Client: The target is a transcriptional regulator from Micrococcales, and the binder is a 68-residue minibinder.
Target sequence: MAHPRHDLDPALMTPVRLSLLAALAEDQELDFATLRDLIEADDSVVSKGIAHLENLGYVKVTKGYAGARPRTWVTSTVKGRRALERHMNALRAIIGAVDTADYTHTHARRPD
Starting binder, the first current lead: SFEEERNARYERYLNARVERAKNAKTKEEVEAELEALEDFYEQLKGTLSPDMLEKVESAIAKVKSLLQ

In silico complex, binder last:
């Protein structure tokens, strides 16, 4: 069994891409403005993040109009949600290996 | 929990929109905030808990009252 860091997804190691995919994890469809404002990032960073995730097949982008105004809709794919879950599990496994040194949580090992 | 943190994020979003509407200088700005809240409701109503739905409806009502 390989070390759990090898299960980390390089695409999800950036805060913005992780945040975008996590915001879509409940199988909802969000427009660009709502998604941008929920994750509190600017337009260019969000746009680049969405494009990257779309290229990987992690999100699906639908473009259309609300009246005359162009509007972009984003939803996660099954592949994207599974990638997020795998990435989060890898992070938990890495942290758990660090947390096995529990000197303050268990009973004292230095009673003397 | 993840659910508690997600709901806190939604509340922060709602509160920011209400505050922007309260501080708006024009009727058009208040109407834009109302439209954004209504879009949020439509996009997320199938996902939101009953308590969170009440908070969205309350935010919408608060902003609507600024137009009266």
């Amino acid at each position: 069994m390989a070390h759990p860091r090898h299960d980390l997804d390089p695409a999800l190691m950036t805060p913005v891409r992780l945040s975008l995919l996590a915001a879509l994890a409940e199988d909802q469809e969000l427009d660009f403005a709502t998604l941008r404002d929920l994750i509190e990032a600017d337009d260019s960073v969000v746009s680049k993040g969405i494009a990257h995730l779309e290229n990987l097949g992690y999100v699906k982008v639908t473009k259309g109009y609300a009246g005359a105004r162009p509007r972009t809709w984003v939803t996660s794919t099954v592949k994207g949600r599974r990638a997020l879950e795998r990435h989060m599990n890898a992070l938990r496994a890495i942290i758990g290996a660090v947390d096995t040194a529990d000197y303050t949580h268990t009973h004292a090992r230095r009673p003397d | 929990s993840f659910e508690e943190e997600r709901n806190a994020r939604y509340e922060r979003y709602l509160n920011a929109r209400v505050e922007r509407a309260k501080n708006a200088k024009t009727k058009e700005e208040v109407e834009a905030e109302l439209e954004a809240l209504e879009d949020f409701y439509e996009q997320l109503k199938g996902t939101l808990s009953p308590d969170m739905l009440e908070k969205v409806e309350s935010a919408i009502a608060k902003v609507k009252s600024l137009l009266q």
Both the structures and the binding outcomes we discuss come from computed models, not from measurements. Claim: the Phe2Leu/Arg9Asn/Asp39Ala/Leu44Phe mutant and the current lead bind the target about equally. True or false?

Consultant: False; the mutant is predicted to bind far worse, so the lead stands. In the lead, helix 1 lays Arg9 on target Leu38, while Phe2 only grazes target Arg92. On helix 2, Asp39 pairs with target Arg71 despite sitting near the like-charged target Asp31, and Leu44 packs against target Gln28 and Leu30. With all four edits in, the model finds no reliable placement. Asn9 and Ala39 both give up charge, a possible cause, but the edits can't be separated.

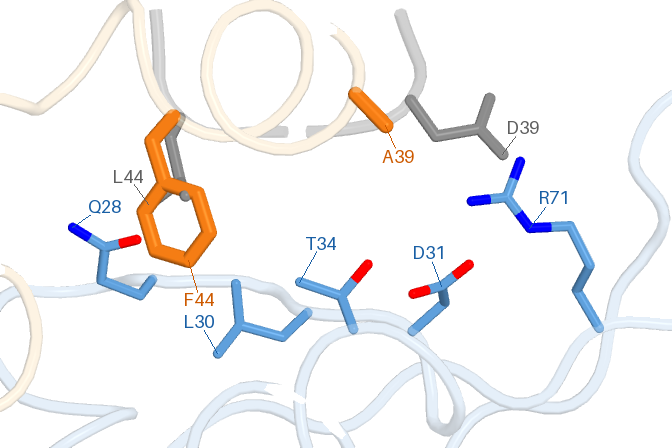
Leu44Phe and Asp39Ala, with the old side chains gray, the new ones orange and target residues Gln28, Leu30, Asp31, Thr34 and Arg71 blue. Throughout, dashed lines are the polar contacts of just the one model drawn; the text counts only contacts that most of the models share.

Client: Characterise the binding outcome of Arg6Asp/Tyr10His/Arg12Tyr/Phe40Met.

Consultant: Strongly impaired binding, by prediction; none of these edits is kept. Three sit on helix 1, where the lead's Arg6 pairs with target Glu26, Tyr10 packs on target Leu38 and Arg12 pairs with target Glu40. Phe40, on helix 2, lies lightly against target Thr34 and Leu38. The mutant's pose can't be trusted. A likely contributor is charge: Asp6 would put a negative group where a positive one faced an acidic residue, and Tyr12 has no charge to offer Glu40.

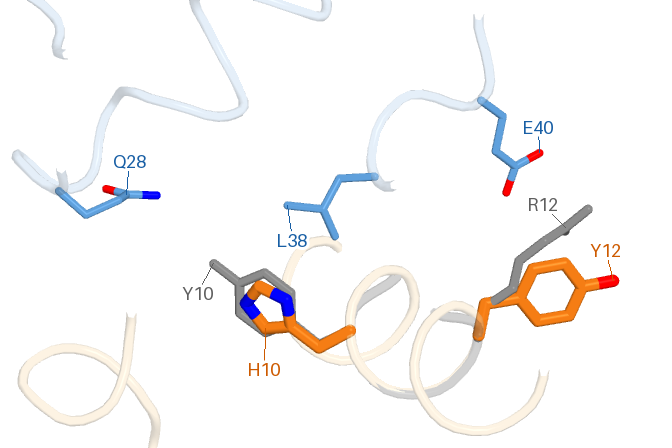
Arg12Tyr and Tyr10His laid onto the earlier design's pose, with target residues Gln28, Leu38 and Glu40.

Client: Assess whether Arg17Phe/Leu44Lys/Thr47Asn damages binding to the target.

Consultant: It does; predicted binding suffers badly, and the lead is unchanged. Arg17, on helix 1, forms a salt bridge with target Asp37. Leu44 covers target Gln28 and Leu30 from helix 2, and Thr47, in the loop after it, rests on target Glu26. The model gives no dependable position for the replacements. Lys44 would bring a charge to a greasy contact with Leu30, and that may be part of the trouble, though three edits moved at once.

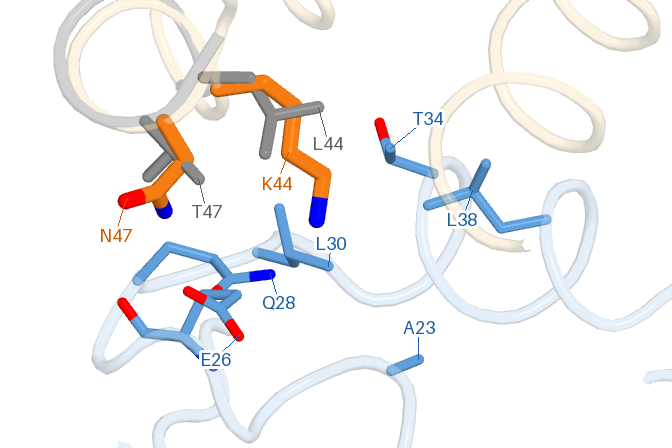
Leu44Lys and Thr47Asn laid onto the earlier design's pose, with target residues Ala23, Glu26, Gln28, Leu30, Thr34 and Leu38.

Client: Assume Arg6Glu/Arg12Leu/Gln43Arg were introduced. Is binding to the target predicted to drop?

Consultant: Yes, predicted to drop, and by a large margin; the lead carries on. Gln43 is the busiest residue of helix 2: it packs on target Leu30 and Trp73, and its side chain hydrogen-bonds to Asp31, backbone included, and to Thr34. Arg6 and Arg12 supply the salt bridges to target Glu26 and Glu40. The mutant has no convincing pose. Glu6 reverses a charge and Leu12 removes one, which plausibly hurts beside acidic partners, but the share owed to Arg43 is unknown.

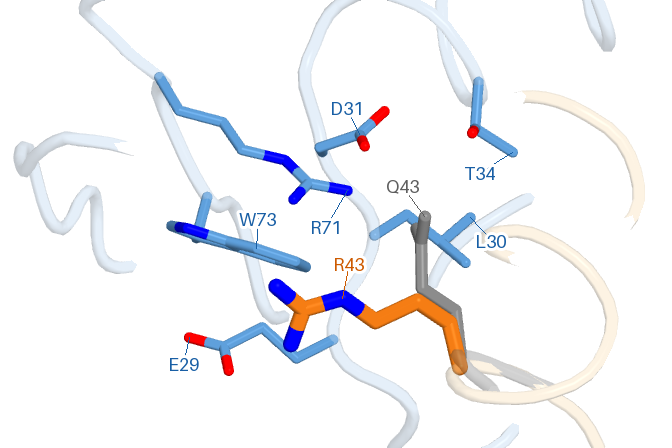
Gln43Arg laid onto the earlier design's pose, with target residues Glu29, Leu30, Asp31, Thr34, Arg71 and Trp73.

Client: Is Arg6Gly/Arg12Asn/Tyr13Leu/Asp39Gln tolerated without loss of affinity?

Consultant: No, much affinity is predicted to be lost, and the lead keeps its place. In it, Tyr13 packs on target Asp37 and Leu38 from helix 1, next to the salt bridges of Arg6 and Arg12; Asp39 pairs with target Arg71 from helix 2. This mutant strips the charge from three of those positions and the aromatic ring from the fourth. Lost charge pairing is a reasonable suspect, but the model offers no sound pose to check it against.

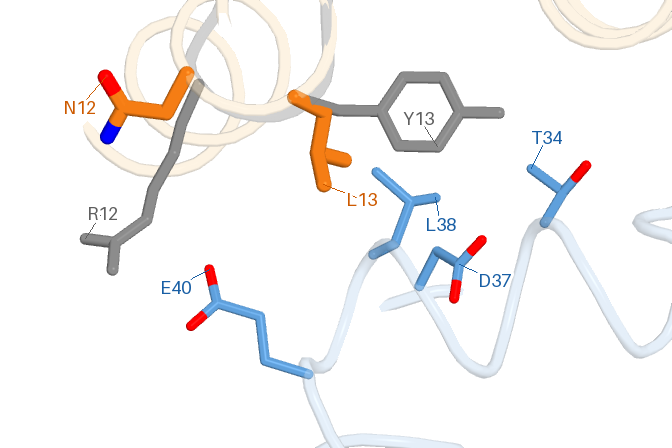
Tyr13Leu and Arg12Asn laid onto the earlier design's pose, with target residues Thr34, Asp37, Leu38 and Glu40.

Client: Would Phe2Asp/Tyr13Trp/Asp39Trp/Thr47Ser tighten or loosen the grip on the target?

Consultant: Loosen it, severely, according to the prediction; nothing is carried forward. Trp13 keeps an aromatic group facing target Asp37 and Leu38, but a bulkier one. Trp39 swaps the acid that paired with target Arg71 for a large, neutral side chain. Phe2 had little contact to lose, and Ser47 is a small change from the Thr beside target Glu26. Extra bulk may be what the interface can't absorb; with no trustworthy pose, that stays a guess.

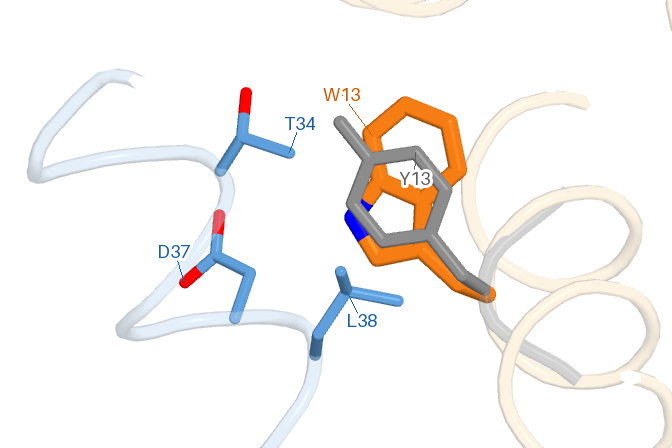
Tyr13Trp laid onto the earlier design's pose, with target residues Thr34, Asp37 and Leu38.

Client: Claim: the Lys27Arg mutant and the current lead bind the target about equally. True or false?

Consultant: True, about equally, by prediction, so the lead remains without the edit. Residue 27 sits on helix 2 and has no steady contact with the target as either Lys or Arg. Both side chains are positively charged, so a quiet result is unsurprising. The one difference in the modelled interface is that binder Gln43 now also packs on target Asp31, and this brings no clear gain.

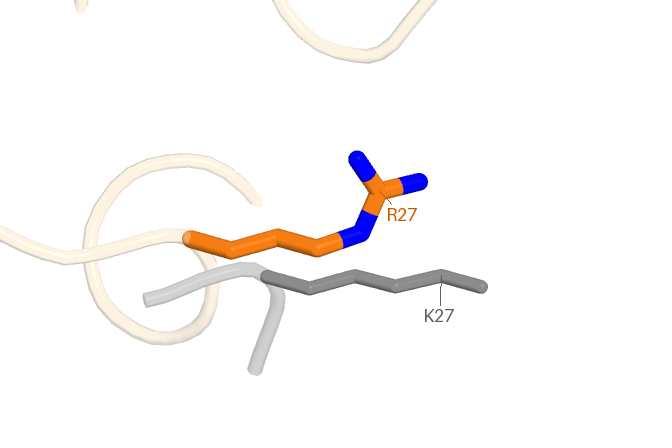
Lys27Arg, with no target residue close enough to be drawn.

Client: Characterise the binding outcome of Arg9Glu/Arg12Lys/Gln43Phe/Leu44Met.

Consultant: Heavily impaired binding is predicted, and the lead is retained. Lys12 keeps the positive charge near target Glu40 and Met44 is still nonpolar, so those two look mild on paper. Glu9 reverses the charge of the Arg that lay on target Leu38. Phe43 can't make the side-chain hydrogen bonds that Gln43 gave target Asp31 and Thr34, which may matter most. The pose is unreliable, so the blame can't be divided.

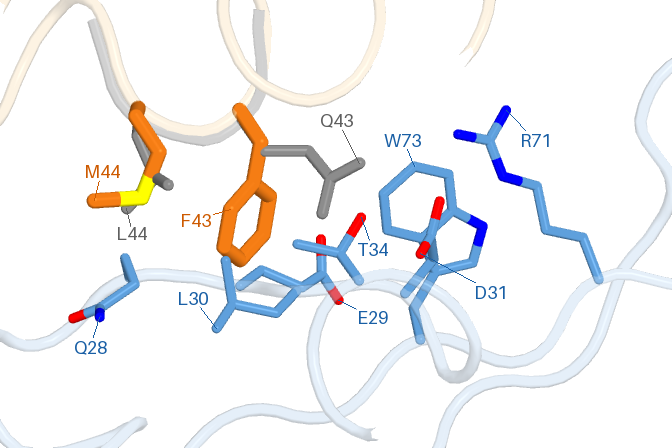
Gln43Phe and Leu44Met laid onto the earlier design's pose, with target residues Gln28, Glu29, Leu30, Asp31, Thr34, Arg71 and Trp73.

Client: Assess whether Arg6His/Tyr10Arg/Leu44Gln damages binding to the target.

Consultant: It does; a steep loss is predicted, and the lead is kept. Tyr10 and Leu44 both serve nonpolar surface, Tyr10 on target Leu38 and Leu44 on target Leu30 and Gln28. Arg10 and Gln44 are more polar, a poor match for the two leucines, and His6 is a weaker candidate than Arg for pairing with target Glu26. Any of these could contribute; the model settles on no pose that would tell them apart.

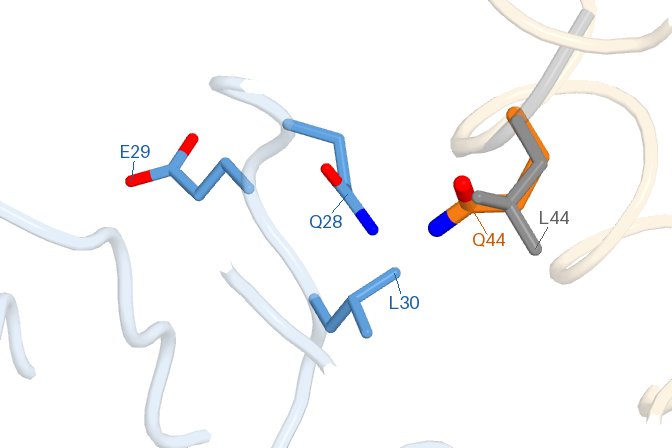
Leu44Gln laid onto the earlier design's pose, with target residues Gln28, Glu29 and Leu30.

Client: Assume Phe40His were introduced. Is binding to the target predicted to drop?

Consultant: Yes, predicted to drop, and sharply, so Phe40 stays. This is a single edit, so the loss belongs to it. Phe40, on helix 2, makes only light contact with target Thr34 and Leu38, yet with His there the model loses its confident placement. His is smaller and more polar, probably a worse neighbor for Leu38. Such slight contacts don't fully account for so large an effect.

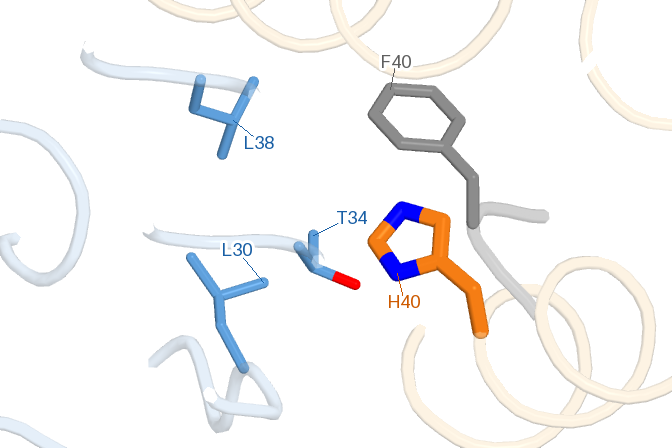
Phe40His, with target residues Leu30, Thr34 and Leu38.

Client: Is Asp39Thr tolerated without loss of affinity?

Consultant: No, some affinity is predicted to be lost, plainly but not drastically, and Asp39 is kept. Again the edit stands alone. Thr39 just grazes target Asp31 and Thr34, and the salt bridge to target Arg71 is gone. Nearby, binder Leu44 also loses its packing on target Gln28. Removing the acid eases the repulsion from Asp31, but the lost pairing with Arg71 seems to outweigh that relief.

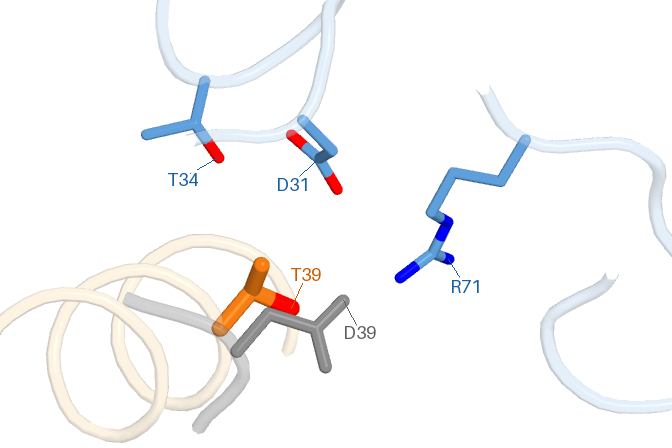
Asp39Thr, with target residues Asp31, Thr34 and Arg71.

Client: Would Phe2Ile/Tyr13Ala/Arg17Ser/Asp39Leu tighten or loosen the grip on the target?

Consultant: Loosen it, by a wide margin in the prediction; the lead is untouched. Ala13 leaves little to cover target Asp37 and Leu38, Ser17 can't pair with Asp37, and Leu39 can't pair with target Arg71. Ile2 replaces a residue that hardly met the target. Lost charge and lost bulk both fit the result, but four edits together and an unsettled pose leave their shares open.

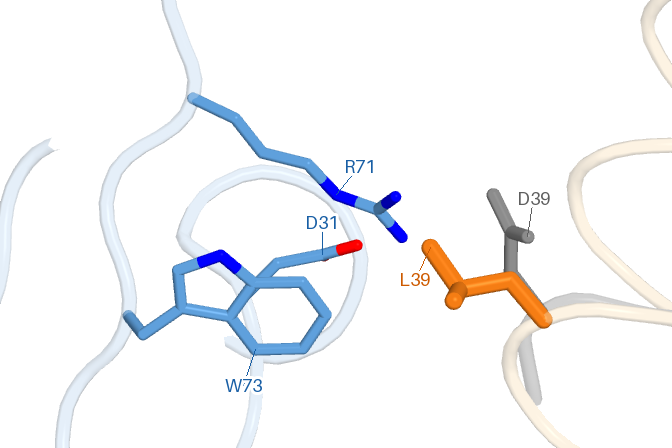
Asp39Leu laid onto the earlier design's pose, with target residues Asp31, Arg71 and Trp73.

Client: Claim: the Glu11Asp/Tyr13Phe/Thr47Val mutant and the current lead bind the target about equally. True or false?

Consultant: False; the mutant is predicted to bind better, and with all three edits it becomes the current lead. Phe13 still packs on target Asp37 and Leu38, so the ring's contact survives without the hydroxyl. Residue 11 doesn't touch the target before or after, and Val47 keeps only a faint contact with target Glu26. Binder Gln43 now packs on target Asp31 as well. A less polar residue against Leu38 may help, but no single edit can claim the gain.

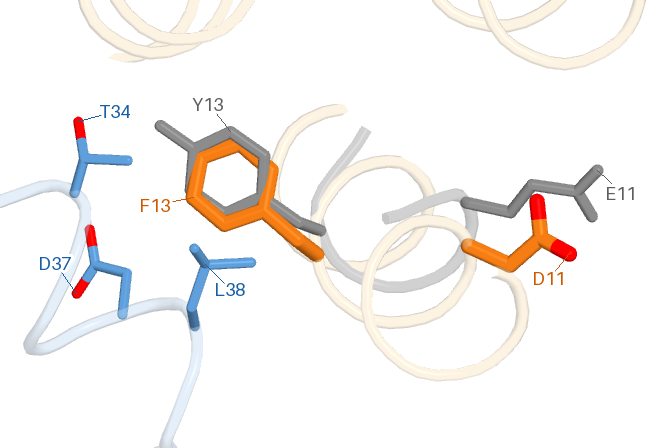
Tyr13Phe and Glu11Asp, with target residues Thr34, Asp37 and Leu38.

Client: Characterise the binding outcome of Arg9Leu.

Consultant: Badly impaired binding, as predicted, so Arg9 stays. Leu9 packs on target Ala23 but gives up target Leu38. Around it, binder Arg6 trades its salt bridge with target Glu26 for a side-chain hydrogen bond to the backbone of target Ala22, binder Glu35 loses its pairing with target Arg69, and binder Phe2 gains target Leu84 and Glu85. The shorter side chain's lost hold on Leu38 may be one cause, within a wider rearrangement.

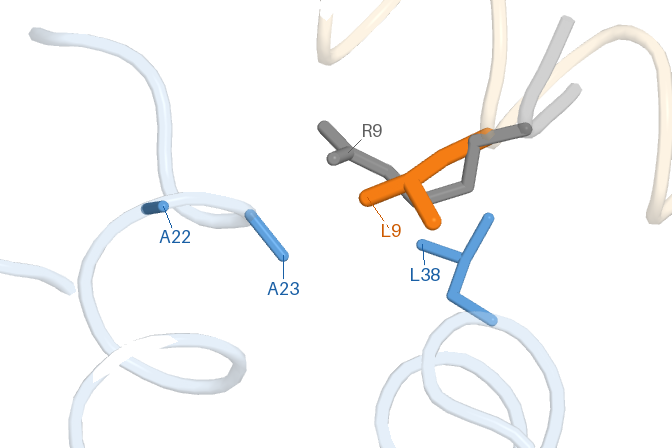
Arg9Leu, with target residues Ala22, Ala23 and Leu38.

Client: Assess whether Arg17Gln damages binding to the target.

Consultant: It does; binding is predicted to suffer greatly, and Arg17 is kept. In the current lead Arg17 only brushes target Asp37, and Gln17 has no steady contact at all. Binder Glu35 also loses its salt bridge with target Arg69, and Gln43 its packing on target Asp31. Losing a positive charge near Asp37 points the right way, but these contacts look too modest to explain the size of the drop.

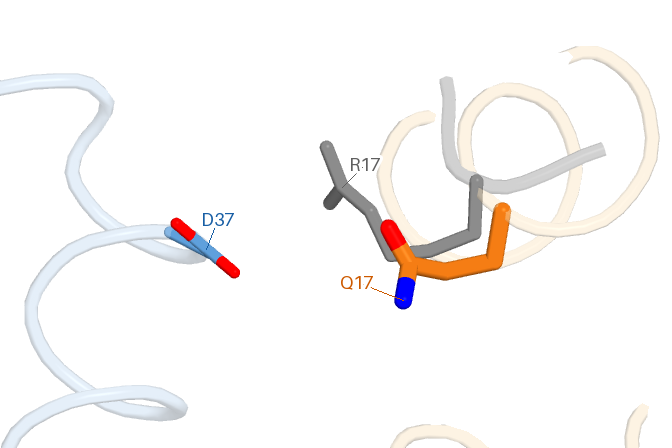
Arg17Gln, with target residue Asp37.

Client: Assume Arg6Gln/Gln43Ser/Leu44Ile were introduced. Is binding to the target predicted to drop?

Consultant: Yes, predicted to drop, and a long way; the lead holds. Ile44 is as greasy as the Leu it replaces but differently shaped. Ser43 is much shorter than the Gln that reaches target Leu30, Asp31, Thr34 and Trp73, and Gln6 has no charge for target Glu26. The short Ser looks like a plausible weak point, though the model's pose is too uncertain to confirm it.

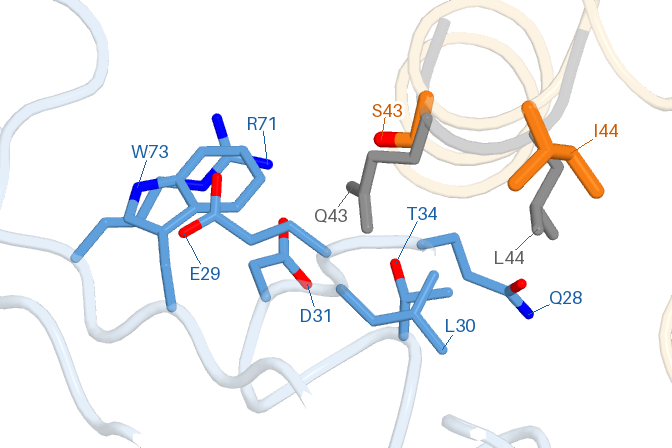
Gln43Ser and Leu44Ile laid onto the earlier design's pose, with target residues Gln28, Glu29, Leu30, Asp31, Thr34, Arg71 and Trp73.

Client: Is Arg6Gln/Tyr10Gln/Glu35Gln/Val56Ala tolerated without loss of affinity?

Consultant: No, a large loss of affinity is predicted, and the lead is unchanged. Gln6 hydrogen-bonds to the backbone of target Ala22 but no longer pairs with target Glu26. Gln10 scarcely meets target Leu38, binder Arg9 leaves Leu38 too, and Gln35 drops the salt bridge with target Arg69. Residue 56, on helix 3, has no target contact either way. Two charge pairs and much of the cover over Leu38 go together, a fitting but undivided explanation.

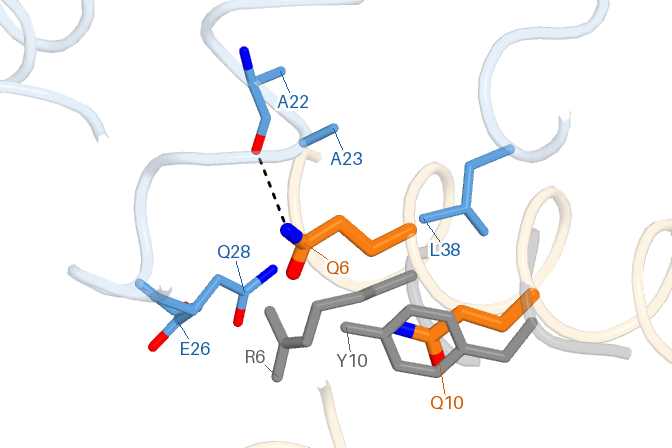
Arg6Gln and Tyr10Gln, with target residues Ala22, Ala23, Glu26, Gln28 and Leu38.

Client: Would Ala36Lys tighten or loosen the grip on the target?

Consultant: Tighten it, according to the prediction, and Lys36 joins the current lead. Ala36, on helix 2, made no steady contact. Lys36 forms a salt bridge with target Asp37, although it also comes near the like-charged target Arg36. The edit is alone, so the gain is its own, and the new attraction probably outweighs the repulsion.

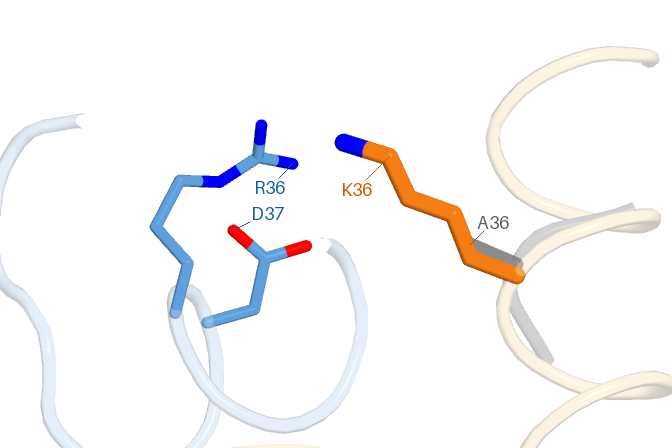
Ala36Lys, with target residues Arg36 and Asp37.

Client: Claim: the Phe2Leu/Arg9Met/Ala16Arg/Glu57Phe mutant and the current lead bind the target about equally. True or false?

Consultant: False; the mutant is predicted to bind better, and all four edits are adopted. Leu2 packs on target Ala22, Leu84 and Met88, where Phe2 did little. Met9 keeps target Leu38 and adds Ala23. Arg16, formerly an idle Ala, pairs with target Glu40. Binder Arg6 leaves target Glu26, packs on Ala25 and hydrogen-bonds through its side chain to the backbone of Ala22 and Leu24. Residue 57 stays clear of the target. More nonpolar cover and a new charge pair both fit the gain, but their shares are unknown.

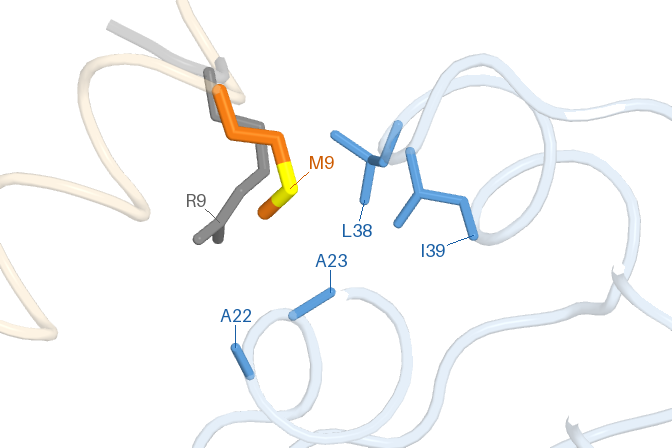
Arg9Met, with target residues Ala22, Ala23, Leu38 and Ile39.

Client: Which design finishes as the best, and what does this target want from a binder?

Consultant: That last mutant, which is predicted to bind far better than the starting design.
Final binder: SLEEERNAMYDRFLNRRVERAKNAKTKEEVEAELEKLEDFYEQLKGVLSPDMLEKVFSAIAKVKSLLQ

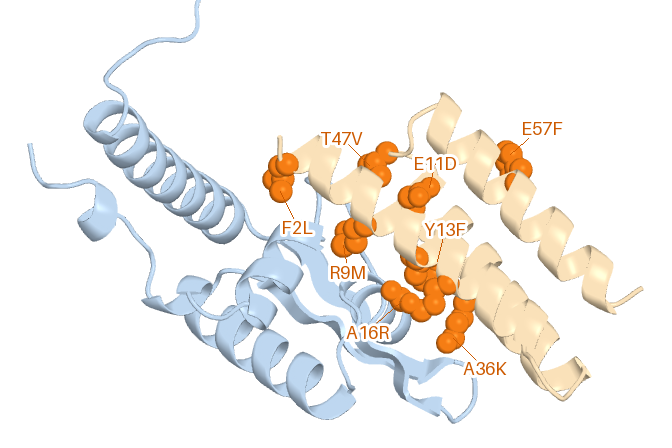
The whole final complex, with the target pale blue, the binder pale orange and the side chains that differ from the start shown as orange spheres.

Consultant: The predictions favor a nonpolar face on helix 1 against target Leu38 and its surroundings: Leu2, Met9, Tyr10 and Phe13. At position 9, Leu alone fails where Met succeeds in company, so greasiness isn't enough. Beside that face, positive side chains suit the acidic target residues: Arg12 and Arg16 for Glu40, Lys36 for Asp37. Lys36 has the clearest support, having been tried alone. Arg17 is also worth keeping, for reasons the contacts don't fully show. Arg6 looks valuable, but its salt bridge to Glu26 isn't essential, since the final design does without it.

On helix 2, keep Gln43, which combines packing with hydrogen bonds to Asp31 and Thr34, and Leu44 against Leu30. Every mutant that changes either does far worse, though always alongside other edits. Keep Phe40, where His alone is costly, and Asp39, where Thr alone is harmful, even though the final pose no longer shows its salt bridge to Arg71. Avoid acidic residues facing Glu26 or Glu40, and polar or charged replacements over Leu30 and Leu38; the predictions lean against both, with the doubt that comes from edits made together.